Interviewer: The target is UPF0225 protein Tgr7_1062: MNHEPCPCGSGKAYEACCGAYHAGEALPETAEQLMRSRYSAFVRGDADYLLATWHSSTRPASLDLDARVKWLGLKVHAATAGGPGDESGTVSFVARHKIGGRAYRLEETSRFVREAGRWVYVDGDVS

The starting nanobody, numbered sequentially, is: QVQLQESGGGLVQPGGSLRLSCAASGTILRKHDIGWYRQAPGKERELVASIILGQGRLYAESVEGRFTISRDNVKNTLYLQMNSLKPEDTAMYYCRDITKNSWGQGTQVTVSS

Designer: All structures and binding outcomes here are computed predictions, with no measurements behind them.

Interviewer: What does the binder swap Gln55Ile do?

Designer: Gln55, in the CDR2 loop, rests on target Phe42 and has a backbone hydrogen bond with target Tyr121. Isoleucine is predicted to weaken binding. No reliable pose emerges, but its branching near the backbone may fit poorly here.

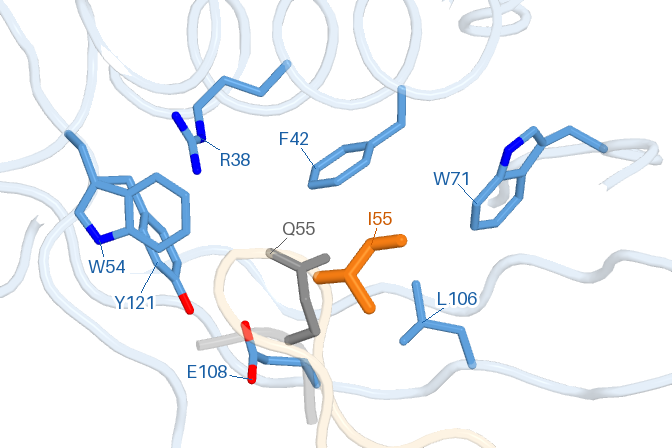
Gln55Ile, with the old side chain gray, the new one orange, and target residues including Phe42 and Tyr121 blue. Throughout, dashed lines are the polar contacts of just the one model drawn; the text goes by what most predictions agree on, which may be fewer bonds.

Interviewer: What about Gln55Tyr together with Ile51Asn?

Designer: This also replaces CDR2's Ile51, which touches target Val126. The variant scores below the starting design, with its placement uncertain. Tyrosine may be too bulky, or asparagine too polar beside valine; the pairing leaves that open.

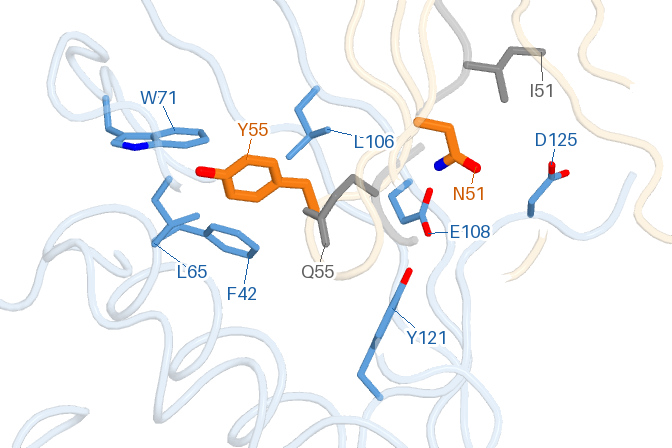
Gln55Tyr and Ile51Asn, with target Phe42, Trp71 and Asp125.

Interviewer: And Ile51Ala with Arg57Trp?

Designer: Both original residues contact target Val126, and Arg57 pairs its backbone with that of target Glu107. Computed binding drops sharply, leaving no dependable pose. Alanine could lose packing, while tryptophan removes a positive charge and could crowd the paired strands.

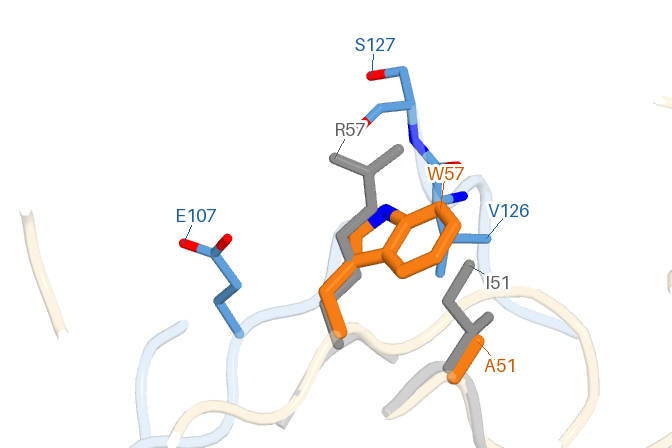
Ile51Ala and Arg57Trp laid onto the earlier pose, near target Glu107 and Val126.

Interviewer: How do Gly56Val and Tyr59Gln fare together?

Designer: Binder Gly56 hydrogen-bonds through its backbone to target Glu108. Binder Tyr59 pairs backbones with target Arg105 and leans on target Glu107. The combination is expected to hurt. Its contacts are unresolved, so crowding by valine and loss of the ring both remain possible causes.

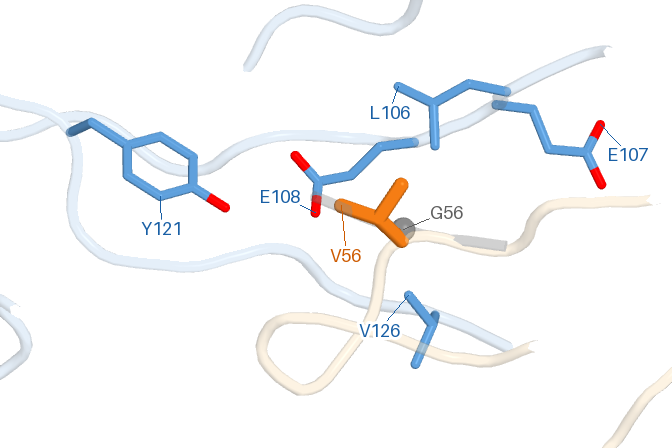
Gly56Val overlaid on the earlier pose, beside target Leu106 and Glu108.

Interviewer: What happens with Arg57His alone?

Designer: It replaces the arginine lying against target Glu107 and Val126, and scores far below the start. The complex is not confidently modelled. Histidine is shorter and mostly neutral, so it may suit the neighboring glutamate less well.

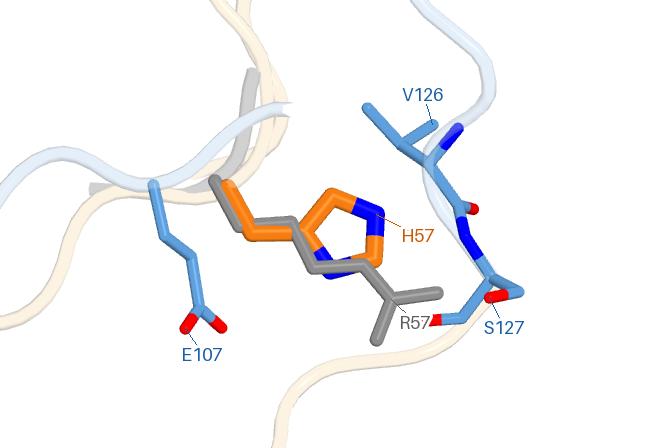
Arg57His on the earlier pose, with target Glu107, Val126 and Ser127.

Interviewer: And Gly56Met?

Designer: This is the glycine whose backbone bonds to target Glu108. Computed binding goes down, with no clear docking arrangement. That close approach may leave little room for a side chain, which would also fit the valine variant.

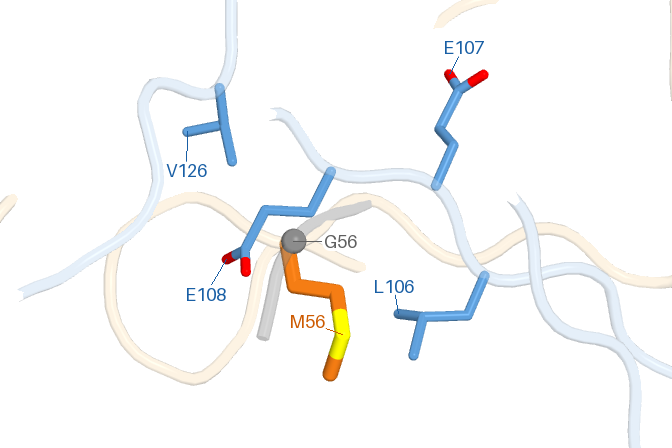
Gly56Met superimposed on the earlier pose, near target Glu107 and Glu108.

Interviewer: What about Asp33Asn, in CDR1?

Designer: Asp33 has no consistent contact with the target. The swap is predicted to weaken binding, and the pose becomes uncertain. It removes a negative charge, but the contacts don't explain the result.

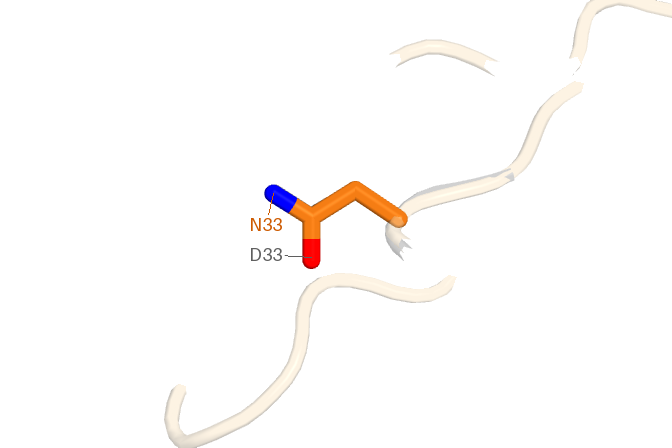
Asp33Asn on the earlier pose, with no target residue close enough to draw.

Interviewer: How does Tyr59Lys compare?

Designer: The tyrosine lies against target Glu107 while its backbone pairs with target Arg105. Lysine scores above the start, making this variant the current lead. The backbone pairing survives, though the Glu107 packing goes.

Elsewhere, binder Leu47 gains a backbone hydrogen bond with target Tyr104, binder Leu53 meets target Trp54, and binder Gln55 reaches target Trp71. Binder Glu64 loses its salt bridge to target Arg96. The benefit may come from the interface settling differently, since lysine forms no salt bridge itself.

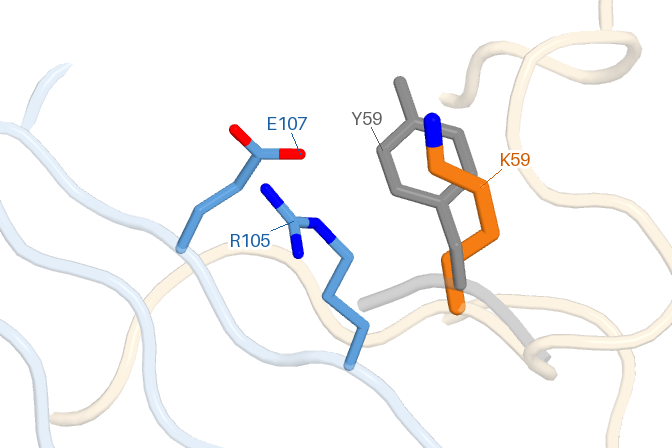
Tyr59Lys beside target Arg105 and Glu107.

Interviewer: With Lys59 carried forward, what does Gly54Leu do?

Designer: Gly54, in CDR2, only grazes target Arg38, Phe42, Trp54, Glu108 and Tyr121. Leucine is expected to hurt badly. No trustworthy pose results; those surrounding residues may enclose a space too tight for it.

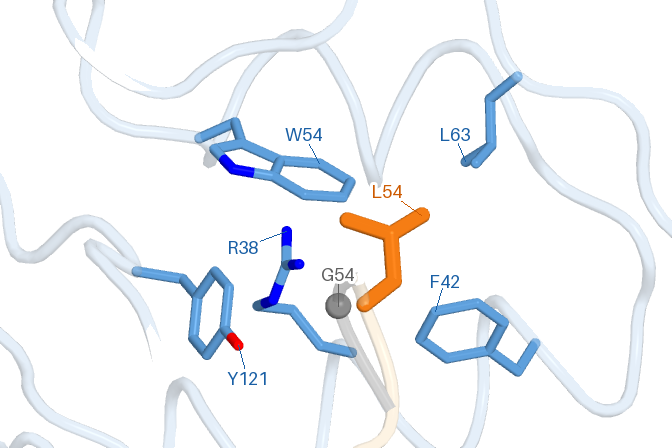
Gly54Leu placed on the earlier pose, among target Arg38, Phe42, Trp54 and Tyr121.

Interviewer: And the smaller Gly54Val?

Designer: Replacing the same lightly touching glycine sends computed binding far down, again without a settled pose. Even valine may be too large, or the loop may need a bend that glycine adopts most easily.

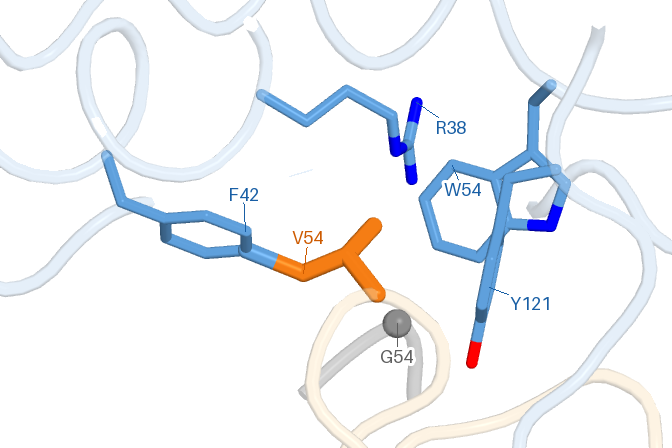
Gly54Val with target Arg38, Phe42, Trp54 and Tyr121.

Interviewer: What about Lys59Asn?

Designer: Lysine's only steady contact is its backbone pairing with target Arg105. Asparagine scores far below the current lead. Its contacts can't be assigned, but it generally favors turns over extended strands and might unsettle that pairing.

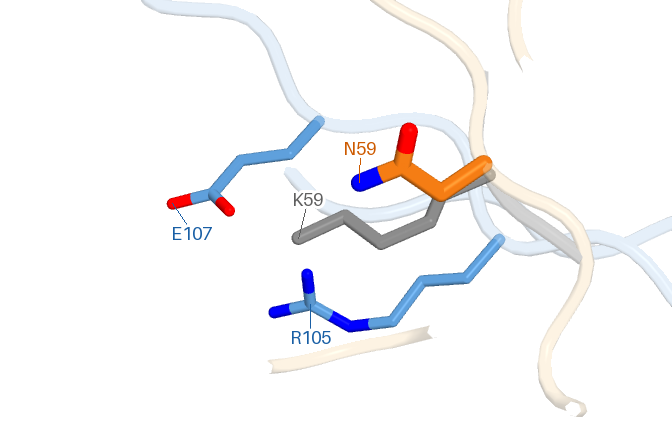
Lys59Asn near target Arg105 and Glu107.

Interviewer: Next door in CDR2, how does Leu58Arg fare?

Designer: Leu58 nestles against target His97, Tyr104 and Leu106. Arginine is predicted to strengthen binding and joins the current lead. It loses the Leu106 contact but keeps the other packing and adds a hydrogen bond to target His97. Its hydrocarbon stem probably stands in for leucine while its tip supplies polar bonding.

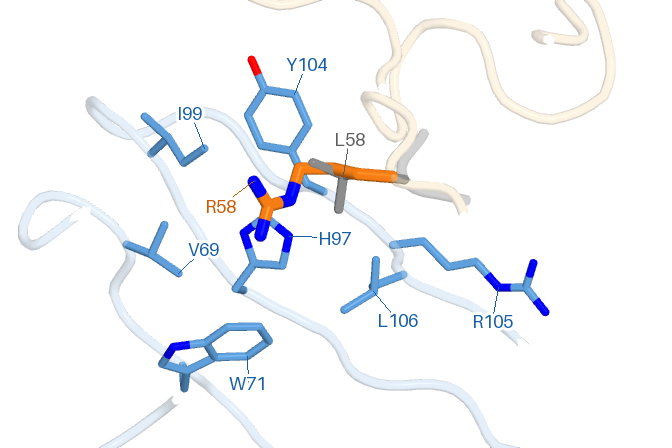
Leu58Arg with target His97, Tyr104 and Leu106.

Interviewer: On that background, what does Arg57Leu do?

Designer: Binder Arg57 now makes just its backbone pairing with target Glu107. With leucine, computed binding goes down. The pairing persists and leucine touches target Val126, so the added packing apparently fails to replace arginine's charge or reach.

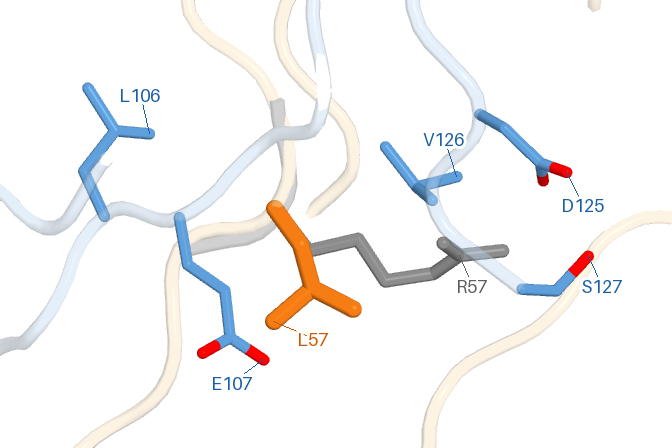
Arg57Leu near target Glu107, Asp125 and Val126.

Interviewer: And Arg57Lys with Arg58Leu?

Designer: Binder Arg57 pairs with target Glu107, while binder Arg58 bonds to target His97 and rests against it and target Tyr104. The variant scores far below the current lead. Lysine keeps the backbone pairing; leucine regains target Leu106 but loses the hydrogen bond. Undoing Leu58Arg probably explains some of the drop, and its size hints that lysine is an imperfect substitute despite its charge.

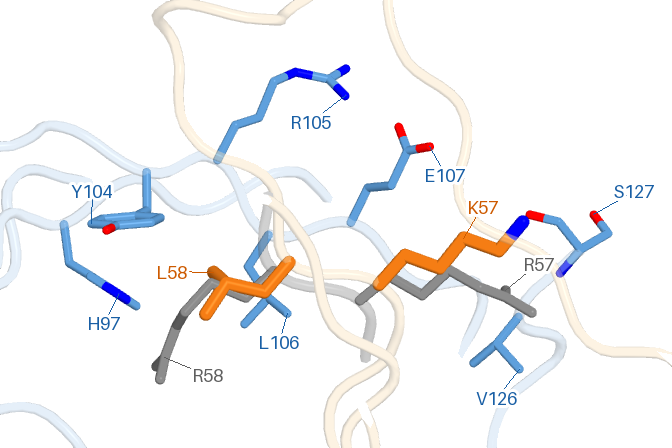
Arg57Lys and Arg58Leu, with target His97, Tyr104, Leu106 and Glu107.

Interviewer: What happens with Gln55Met?

Designer: Gln55 now sits against target Phe42, Trp71 and Leu106. Methionine is predicted to strengthen binding greatly, and the current lead takes it on. It keeps those contacts and adds target Tyr39 and Phe93, while binder Arg58 picks up target Leu106.

This largely aromatic pocket probably prefers a nonpolar chain to a polar amide. Methionine is also flexible and unbranched like glutamine, which may let it fit where isoleucine or tyrosine would struggle.

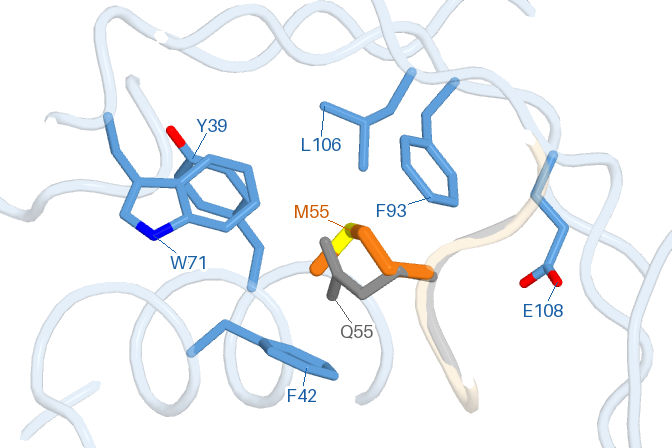
Gln55Met among target Tyr39, Phe42, Trp71, Phe93 and Leu106.

Interviewer: How about Arg58Gln?

Designer: The arginine contacts target His97, Tyr104 and Leu106, hydrogen-bonding to the histidine. Glutamine is expected to hurt. It retains that bond and the other packing but loses target Tyr104. The position seems to favor hydrogen bonding and tyrosine contact together, whereas leucine and glutamine each supply only one.

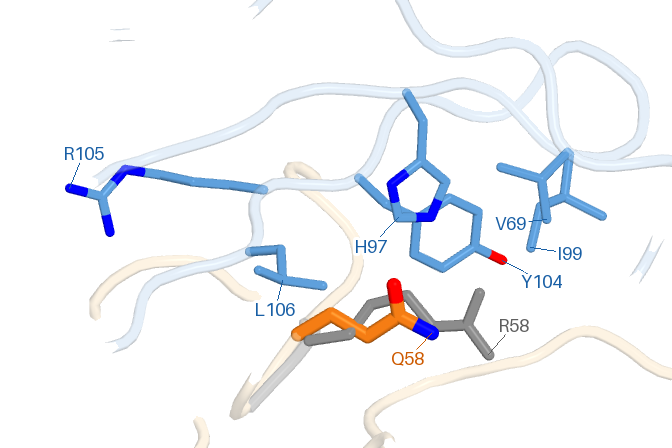
Arg58Gln beside target His97, Tyr104 and Leu106.

Interviewer: And Ile28Asp with Lys59Val?

Designer: Ile28, in CDR1, has no stable target contact, and Lys59 pairs backbones with target Arg105. Computed binding goes up, so both swaps stay. Asp28 likewise finds no steady partner, Val59 preserves the pairing, and binder Arg57 gains a hydrogen bond to the backbone of target Asp125. Valine's preference for strands may help, but neither swap can be credited alone.

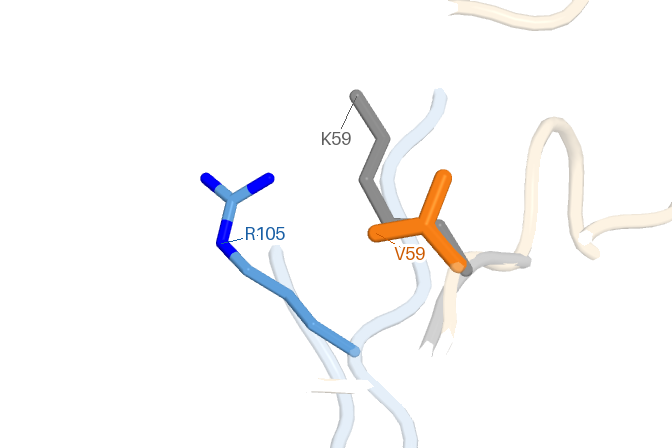
Lys59Val beside target Arg105.

Interviewer: Which design comes out best overall?

Designer: The one carrying Ile28Asp, Gln55Met, Leu58Arg and Tyr59Val, which has a confidently modelled interface and scores far above the start: QVQLQESGGGLVQPGGSLRLSCAASGTDLRKHDIGWYRQAPGKERELVASIILGMGRRVAESVEGRFTISRDNVKNTLYLQMNSLKPEDTAMYYCRDITKNSWGQGTQVTVSS

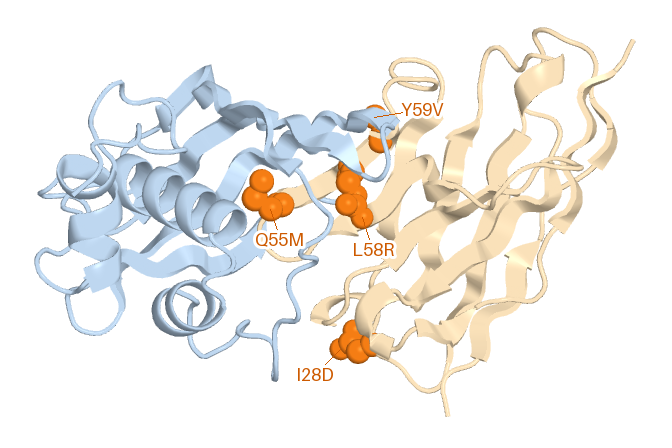
The final complex, with the target pale blue, the binder pale orange and the changed side chains as orange spheres.

Interviewer: What does this target want from a binder?

Designer: The predictions favor a CDR2 backbone paired along the target strand at Arg105 and Glu107. On the binder, they favor flexible, nonpolar Met55 in the aromatic pocket, Arg57 reaching target Asp125 and forming a salt bridge with target Glu107, and Arg58 combining packing with a bond to target His97. Binder position 59 works through its backbone and accepts lysine or, alongside Asp28, valine.

Around that core, binder Ile51 and Leu53 provide nonpolar packing. In the framework, Leu47 and Ala60 contact target Tyr104, while binder Glu46, Glu61 and Glu64 form salt bridges to a patch of target arginines, Arg96, Arg102 and Arg105. No swap tests Leu53 or those framework residues.

The predictions argue against replacing binder Gly54, Gly56 or Arg57, against branched or possibly bulky residues at 55, and against asparagine at 59 or 33.